# Reshaping a minibinder against TusB

The surface covered by the binder in this study is a mostly helical face of TusB, a sulfurtransferase complex subunit from Oceanospirillales, with some strand and loop residues alongside. Every structure was computed, and each verdict on binding is a prediction of interface quality that no experiment has tested.

Target sequence: MTLHIIKSGQASAIQQIERIYQDDDQVLLIEDGCYLYTLAKKSFDKVAALSDHMKMRGLVAKADALGVEMLSFKEWALLTRSHPQSTTW

Starting minibinder, 89 residues: QSVEDLLEKFSSKAMFRLIKEIMELLIEVFEEEEMKEFKKLFQAFEKSSSGSAPDVRQFLAFLVRLAEQYHPGLGDIVDSQIRSMASQQ

Backbone model:
């Protein structure tokens, strides 16, 4: 089970993760990766975004309407327990 | 900007708040045995600390190294939290 962190706003990250994404993997949007919330939700079942970063970019309401889960820093830390491997894009 | 440069901009009050928030993250992730060792180290720091900015920065650096040894990926979370707090200064 891998945690795929998208840190940049480059849509190519979505395509690369699609090639290696497995059941029970998690996608997490942070920083400028937050702008990819629509594309990520279209491609993956488990998509979350860091609440503080979504708030700073004014994206909370739009992403919440699409069913993107908002995580605190504590919840991100908990993901590292359930996903011992991670990649950052 | 490096995390070291950002930390120089934090007031002492902000540095202590940051330590508290990082401690709360670590509590969520550590196993019981790791938590015992961590609590001993934190208590020793509290007893010996002058509360000066250099002492607090040294303790933060130690916490990050310790967290990364037990849980790869926690360093990225702490780094992101520091950057988020710095943007609110």
């Amino acid at each position: 089970m891998t945690l795929h962190i998208i840190k940049s706003g480059q849509a190519s990250a979505i395509q690369q993760i699609e090639r290696i994404y497995q059941d029970d993997d998690q996608v997490l949007l942070i920083e400028d990766g937050c702008y990819l919330y629509t594309l990520a939700k279209k491609s993956f079942d488990k998509v979350a975004a860091l609440s503080d970063h979504m708030k700073m970019r004014g994206l909370v309401a739009k992403a919440d309407a699409l069913g993107v889960e908002m995580l605190s820093f504590k919840e991100w830390a908990l993901l590292t327990r359930s996903h011992p491997q991670s990649t950052t894009w | 900007q490096s995390v070291e440069d950002l930390l120089e901009k934090f007031s002492s009050k902000a540095m202590f708040r940051l330590i508290k928030e990082i401690m709360e993250l670590l509590i969520e992730v550590f196993e019981e045995e790791e938590m015992k060792e961590f609590k001993k180290l934190f208590q020793a720091f509290e007893k010996s600390s002058s509360g000066s900015a250099p002492d607090v920065r040294q303790f933060l650096a130690f916490l990050v190294r310790l967290a990364e040894q037990y849980h790869p990926g926690l360093g990225d979370i702490v780094d992101s939290q520091i950057r988020s707090m710095a943007s609110q200064q």

Each round applied a set of mutations to the binder of the best design so far and compared the result with that design. The starting binder could not be placed on TusB with confidence.

## Round 1: E24Q, V29K, E31R

These mutations removed acidic side chains and added basic ones in binder helix 2 and the following loop, where no contacts could yet be assigned. The set was predicted to be deleterious and was dropped. The binder still had no reliable placement, leaving no contacts to explain the result.

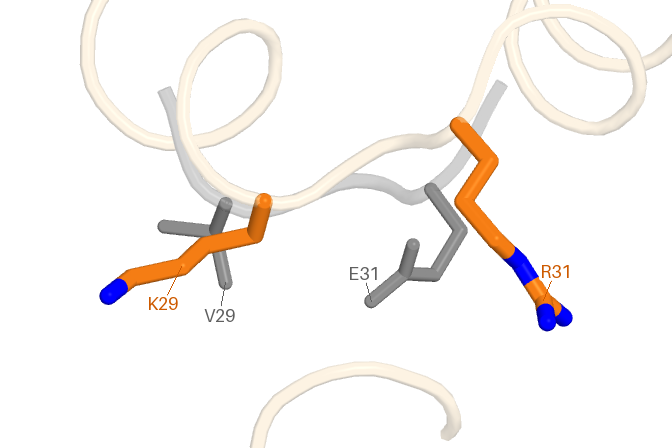
V29K and E31R, with the old binder laid onto the new pose and no target residue near enough to draw; close-ups show old side chains in gray, new ones in orange and target residues in blue. Here and below, any dashes link polar atoms that lie close in one sampled model; the discussion ignores those that don't recur across predictions.

## Round 2: G73Q, S80T

Gly73 and Ser80, both in binder helix 5, likewise had no known partners. Replacing them was predicted to be strongly beneficial, and both mutations were kept.

A defined pose emerged, with Gln73 against the target's Thr80 and Ser86, and binder Thr80 against the target's Phe73 and Trp76. Replacing glycine may have steadied the helix, while threonine's extra methyl group plausibly suited the aromatic rings.

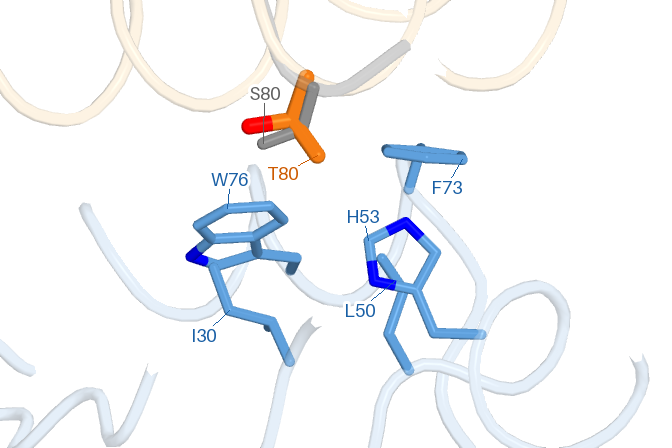
S80T with target Leu50, His53, Phe73 and Trp76.

## Round 3: L25R, E28R, D76Q

Binder Leu25 had rested on target Phe73, Lys74 and Ala77. Glu28 had touched target Lys74 and made a backbone hydrogen bond with Arg81, while Asp76 grazed target Trp76.

The combination was predicted to be strongly deleterious and was discarded. The pose became uncertain, perhaps because Arg25 brought a charge into a largely nonpolar contact beside a target lysine.

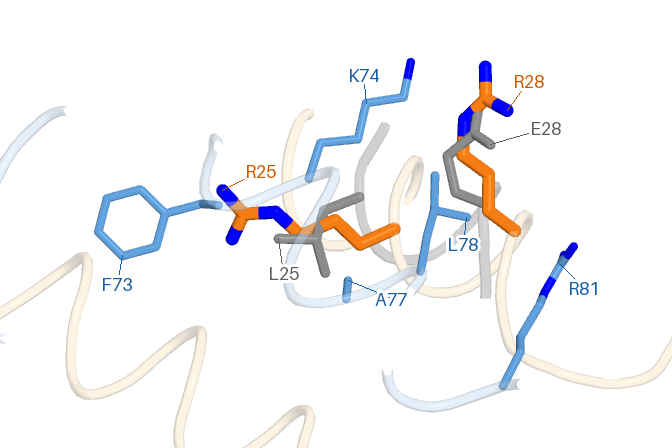
E28R and L25R with target Phe73, Lys74, Ala77, Leu78 and Arg81.

## Round 4: R17K, M35K, Q81M

Of these binder residues, only Gln81 had a steady partner, target Phe73. The mutations were predicted to be beneficial and were carried forward.

Met81 kept that contact, both lysines stayed clear of TusB, and binder Val29 gained packing against target Leu78. Methionine probably suited the aromatic ring better than a polar amide, although its contribution was not isolated.

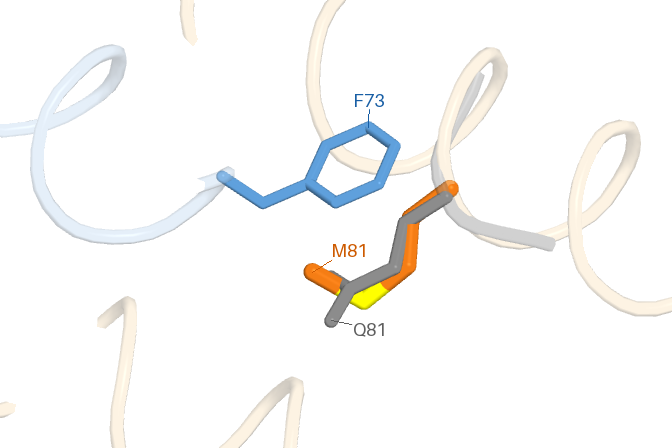
Q81M with target Phe73.

## Round 5: L25I, L74V

Binder Leu25 had lain against target Phe73 and Ala77, and binder Leu74 against the same alanine. Predicted to be beneficial, this pair joined the best design so far.

Ile25 only brushed target Phe73, Lys74 and Ala77, Val74 had no lasting contact, and binder Val29 lost its packing with target Leu78 and Arg81. These sparser contacts did not explain the gain.

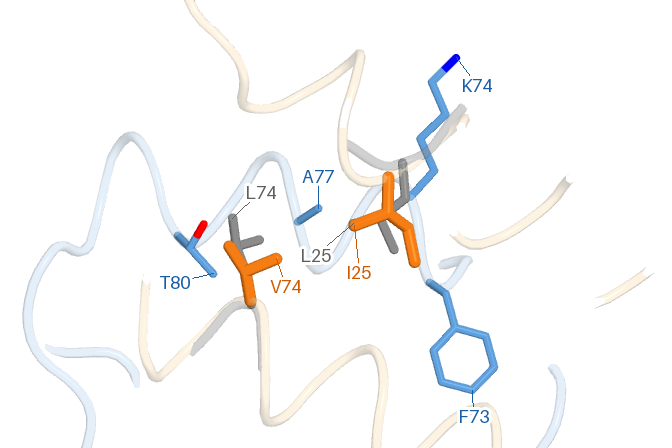
L25I and L74V with target Phe73, Lys74, Ala77 and Thr80.

## Round 6: V29I, I77V, S84E

Binder Val29 had touched target Ala77, Ile77 had packed against target Phe73, Trp76 and Ala77, and Ser84 had hydrogen-bonded to target His53. The changes were predicted to be deleterious and were not kept.

Ile29 and Val77 retained the same partners. Glu84 reached target Phe73 but gave up the hydrogen bond and sat near target Asp52. Repulsion between the acids was a plausible cost, as was the smaller side chain at 77.

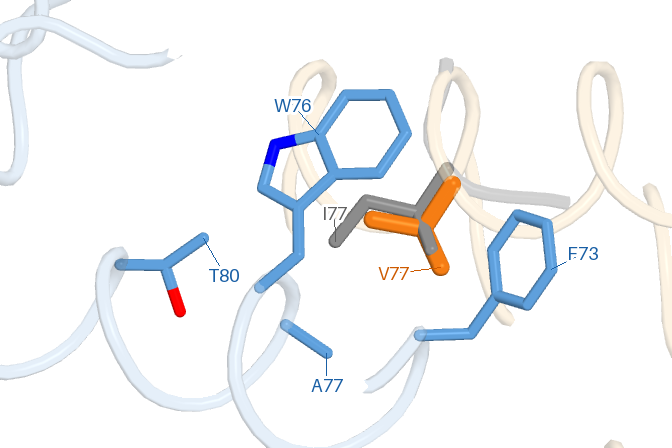
I77V with target Phe73, Trp76, Ala77 and Thr80.

## Round 7: E28K, Q73V

Binder Glu28 had packed on target Lys74 and Leu78, with a backbone hydrogen bond involving Arg81. Gln73 had touched target Thr80 and Ser86 and hydrogen-bonded to the backbone of His83 and Pro84. This pair was rejected, having been predicted to be strongly deleterious.

Lys28 kept only target Leu78, and Val73 only target Thr80. New salt bridges from binder Glu21 and Glu24 to target Lys74 apparently could not compensate. Valine may have been too short to span the site.

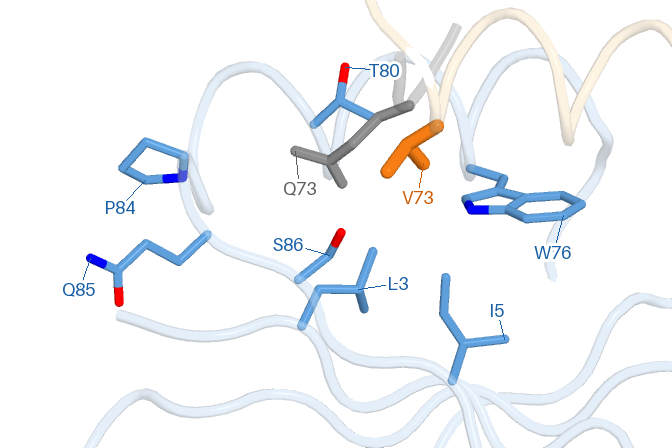
Q73V with target Trp76, Thr80, Pro84 and Ser86.

## Round 8: E28K, Q73E

The same binder residues, with the same contacts, were changed again, now with glutamate at 73. The pair was predicted to be strongly deleterious and was set aside.

Lys28 held target Leu78 and the bond with Arg81, and binder Glu24 paired with target Lys74. Glu73 touched target Thr80 and hydrogen-bonded to Ser86, but the bonds to His83 and Pro84 vanished, probably because a carboxylate cannot donate to backbone carbonyls. The shared E28K could also have contributed to both losses.

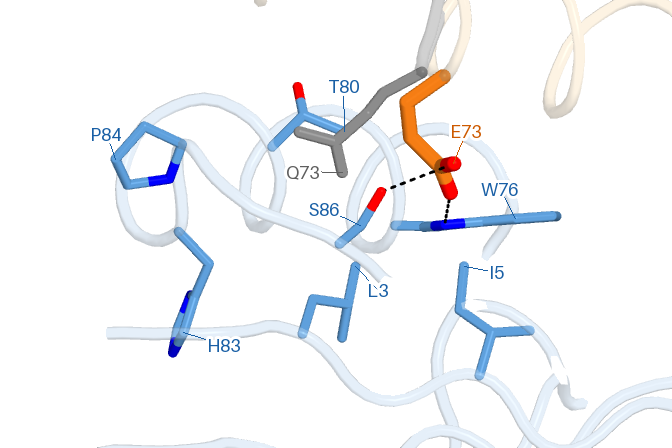
Q73E with target Thr80, His83, Pro84 and Ser86.

## Round 9: V29T, Q73R, I77E

Binder Val29 had contacted target Ala77, Gln73 the stretch from target Thr80 to Ser86, and Ile77 the target's Phe73, Trp76 and Ala77. Together the mutations were predicted to be severely deleterious, so none was retained.

No dependable pose remained. Burying Glu77 against nonpolar residues, away from water, was a likely penalty.

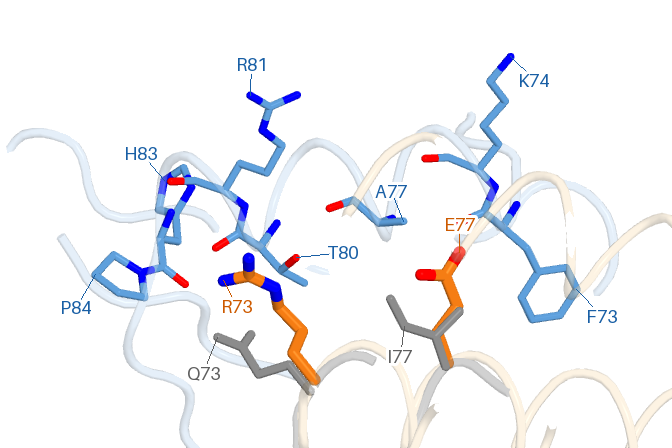
Q73R and I77E laid onto the earlier pose, with target Phe73, Ala77, Thr80 and Pro84.

## Round 10: E8G, G51K, V64F

Binder Glu8 in helix 1, Gly51 in a loop and Val64 in helix 4 had no steady contact with TusB. Their replacement was predicted to be neutral, and the best design so far stood. The new residues also stayed off the target, which probably explained the small effect.

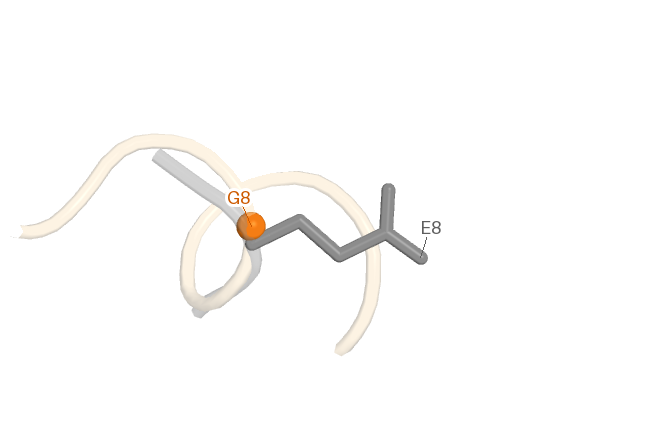
E8G, with no target residue near enough to draw.

## Round 11: Q73S, I77L, T80H

Along binder helix 5, Gln73 had reached target Thr80 and Ser86, while Ile77 and Thr80 shared target Phe73 and Trp76. The set was predicted to be strongly deleterious and was abandoned.

The binder could no longer be placed reliably. Serine may have lacked reach, and leucine or the bulkier histidine may have fitted the rings poorly.

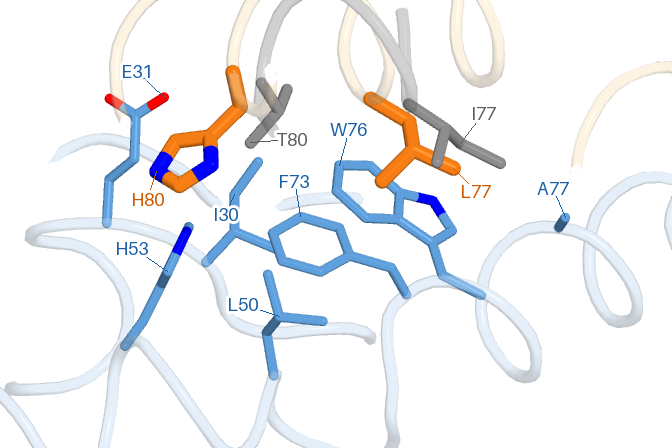
T80H and I77L with target His53, Phe73, Trp76 and Ala77.

## Round 12: A61L, S84T, S87A

Binder Ala61 had no steady partner, Ser84 had hydrogen-bonded to target His53, and Ser87 had skimmed target Met56. These mutations were predicted to be beneficial and were adopted.

Thr84 preserved the hydrogen bond and added packing on target His53 and Phe73, while contacts at 61 and 87 were unchanged. Adding a methyl group without losing the hydroxyl was the likeliest advantage.

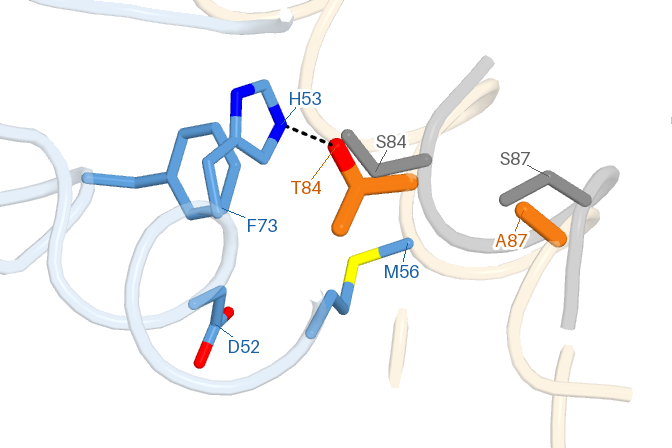
S84T and S87A with target Asp52, His53, Met56 and Phe73.

## Round 13: L18M, L63R, D76R

Binder Leu18 and Leu63 had been outside the interface, and Asp76 had lightly touched target Trp76. The trio was predicted to be deleterious and was left behind.

Arg76 packed on target Trp76 and Thr88 and hydrogen-bonded to the latter. However, binder Gln73 lost its bond to target Pro84, and Ile77 lost target Phe73, suggesting a shift in helix 5.

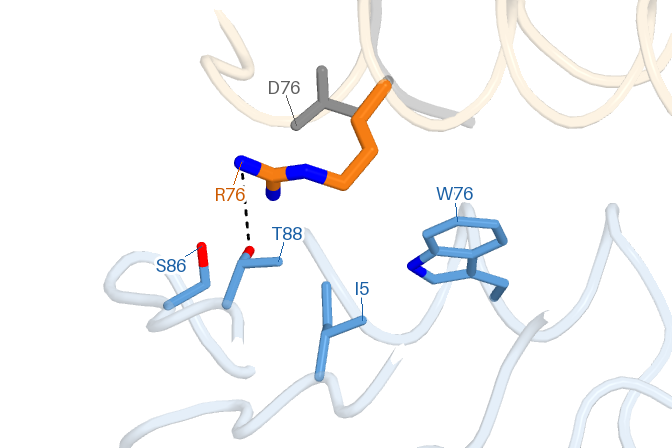
D76R with target Ile5, Trp76, Ser86 and Thr88.

## Round 14: K20T, F42V, D76R

Binder Asp76, at the edge of target Trp76, was replaced again, alongside the noncontacting Lys20 and Phe42. This combination was predicted to be neutral and was not taken forward.

Arg76 packed on target Ile5 and Thr88 and hydrogen-bonded to Thr88, but approached the like-charged Lys7. Binder Gln73 traded its backbone bonds for one to target Ser86, and Val29 gained target Arg81. Gains and losses seemed to cancel.

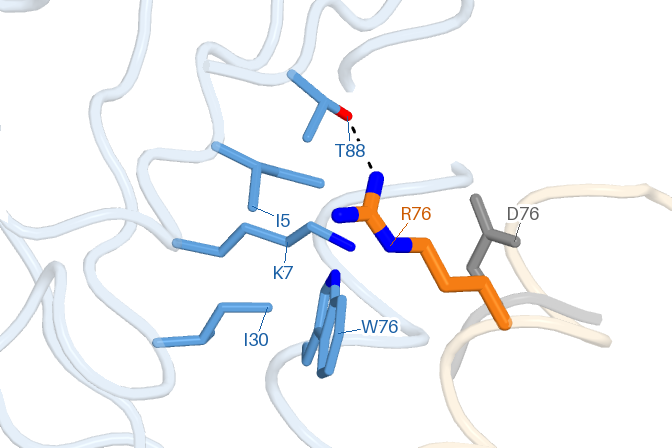
D76R with target Ile5, Lys7, Trp76 and Thr88.

## Round 15: E28D, I77M

Binder Glu28 had engaged target Lys74, Leu78 and Arg81, and Ile77 had covered target Phe73, Trp76 and Ala77. Both substitutions were dropped after the pair was predicted to be strongly deleterious.

The new residues kept those partners, but binder Glu31 lost a salt bridge with target Arg81, and Gln73 exchanged its backbone bonds for contact with target Ile5. Even chemically similar side chains may have altered how the helices sat.

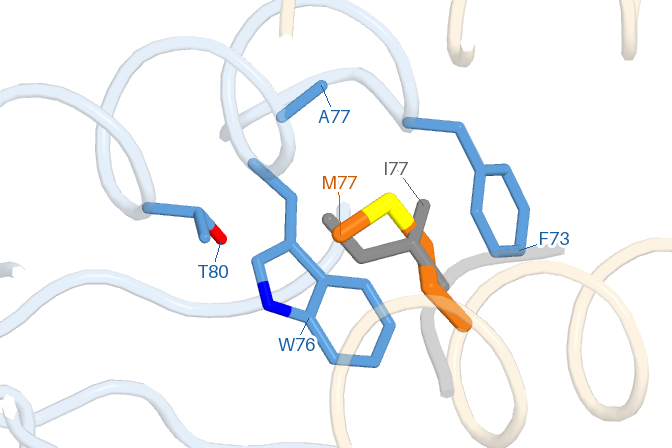
I77M with target Phe73, Trp76, Ala77 and Thr80.

## Round 16: I25L, E28R, V29L

In binder helix 2, Ile25 had grazed target Phe73, Lys74 and Ala77, Glu28 had met target Lys74, Leu78 and Arg81, and Val29 had touched target Ala77. The set was predicted to be deleterious and was not retained.

Arg28 kept its partners, both leucines packed on target Ala77, Leu29 also reached target Arg81, and binder Glu21 and Glu24 paired with target Lys74. Yet binder Gln73 lost target His83 and Ser86, and Ile77 lost target Phe73. Helix 2 seemed to gain at the expense of helix 5.

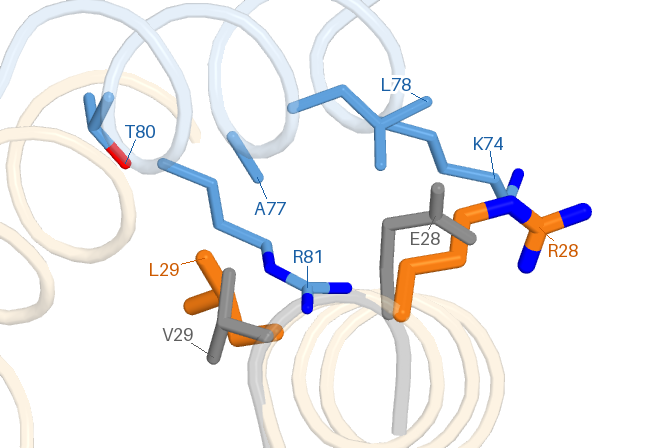
E28R and V29L with target Lys74, Ala77, Leu78 and Arg81.

## Round 17: E28R, H71E, Q73I

Binder Glu28 had contacted target Lys74, Leu78 and Arg81, and the loop residue His71 had hydrogen-bonded to the backbone of target Pro84. Gln73 had touched target Thr80 and Ser86 and bonded to the backbone of His83 and Pro84. The mutations were predicted to be beneficial and were all kept.

Glu71 formed a salt bridge with target Arg81 as binder Glu31 lost its own. Ile73 packed on target Thr80 and Ser86, suggesting that sufficient nonpolar reach could stand in for glutamine's hydrogen bonds. Arg28 lay on target Leu78 and Lys74 despite sharing the lysine's charge, and may merely have been tolerated.

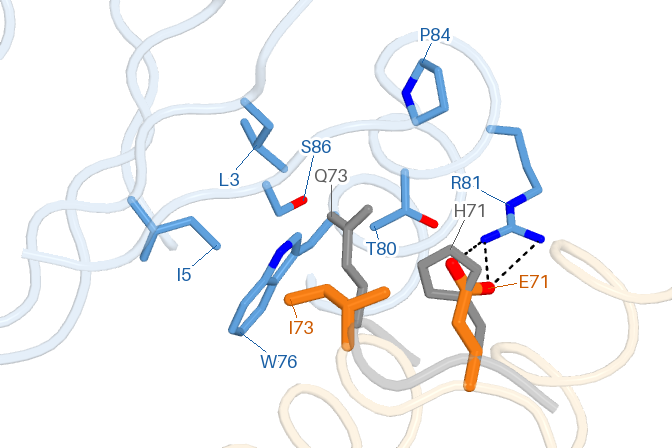
Q73I and H71E with target Thr80, Arg81, Pro84 and Ser86.

## Round 18: Y70D, M81L, Q88V

Binder Tyr70 had brushed target Arg81, Met81 had packed on target Phe73, and Gln88 had skimmed target Asp52 and Met56. Predicted to be strongly deleterious, the set was discarded.

The pose became unreliable. Branched leucine may have fitted worse than the unbranched methionine or glutamine, but the cause remained unresolved.

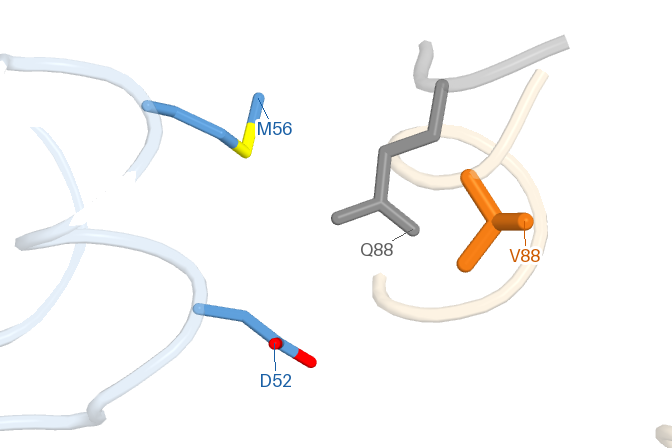
Q88V laid onto the earlier pose, with target Asp52 and Met56.

## Round 19: I25L, I77H

Binder Ile25 and Ile77 had both packed on target Phe73, with Ile77 also touching Trp76 and Ala77. The pair was predicted to be strongly deleterious and was rejected.

The model gave no trustworthy placement. Since Leu25 had supported a pose earlier, a polar histidine in the nonpolar center was the likelier cause.

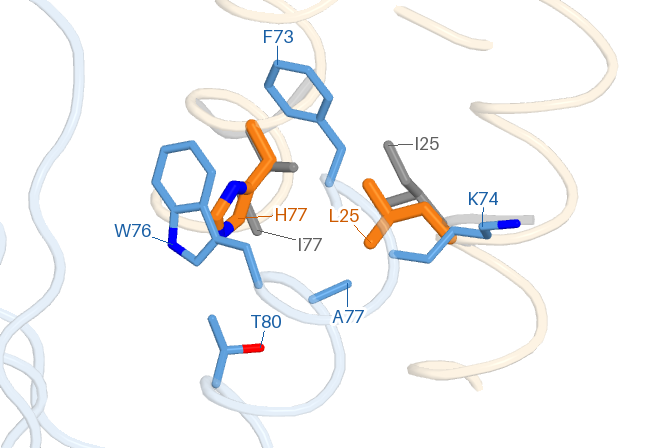
I77H and I25L laid onto the earlier pose, with target Phe73, Lys74, Trp76 and Ala77.

## The resulting design

The best design overall came from round 17 and included the changes from rounds 2, 4, 5 and 12. Its interface was modelled with confidence and was predicted to be far better than that of the starting binder.

Final sequence: QSVEDLLEKFSSKAMFKLIKEIMEILIRVFEEEEKKEFKKLFQAFEKSSSGSAPDVRQFLLFLVRLAEQYEPIVGDIVDTMIRTMAAQQ

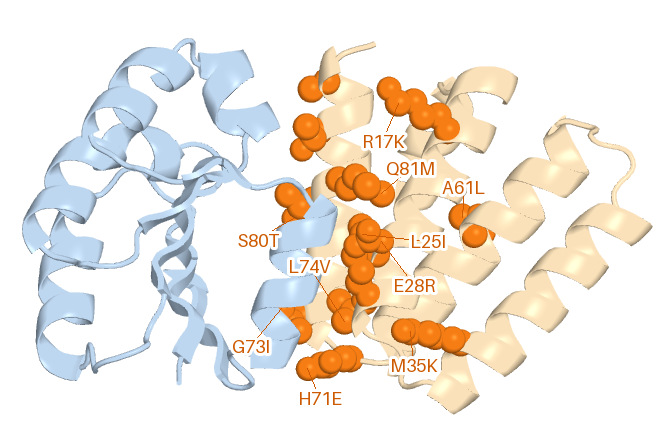
The final complex, with the target in pale blue, the binder in pale orange and side chains that differ from the start as orange spheres.

## What TusB wants from a binder

Because mutations came in groups, preferences at single positions remained inferences. The predictions favored nonpolar cover for target Phe73, Trp76 and Ala77, supplied by binder Ile77, Thr80 and Met81 in helix 5 and by Ile25 and Val29 in helix 2. Every set that replaced Ile77 was predicted to be deleterious, even those using other hydrophobic residues.

Around that center, the predictions favored threonine at binder position 84 to hydrogen-bond with target His53, and isoleucine or glutamine at 73 to span target Thr80 and Ser86. They also favored an acidic partner for target Arg81, here binder Glu71, while binder Glu24 and Arg28 packed along target Lys74.

They argued against charged or polar side chains at binder positions 25 and 77, short or charged ones at 73, and an acid at 84 beside target Asp52. Extra contacts at the rim brought no predicted gain when helix 5 lost some of its own.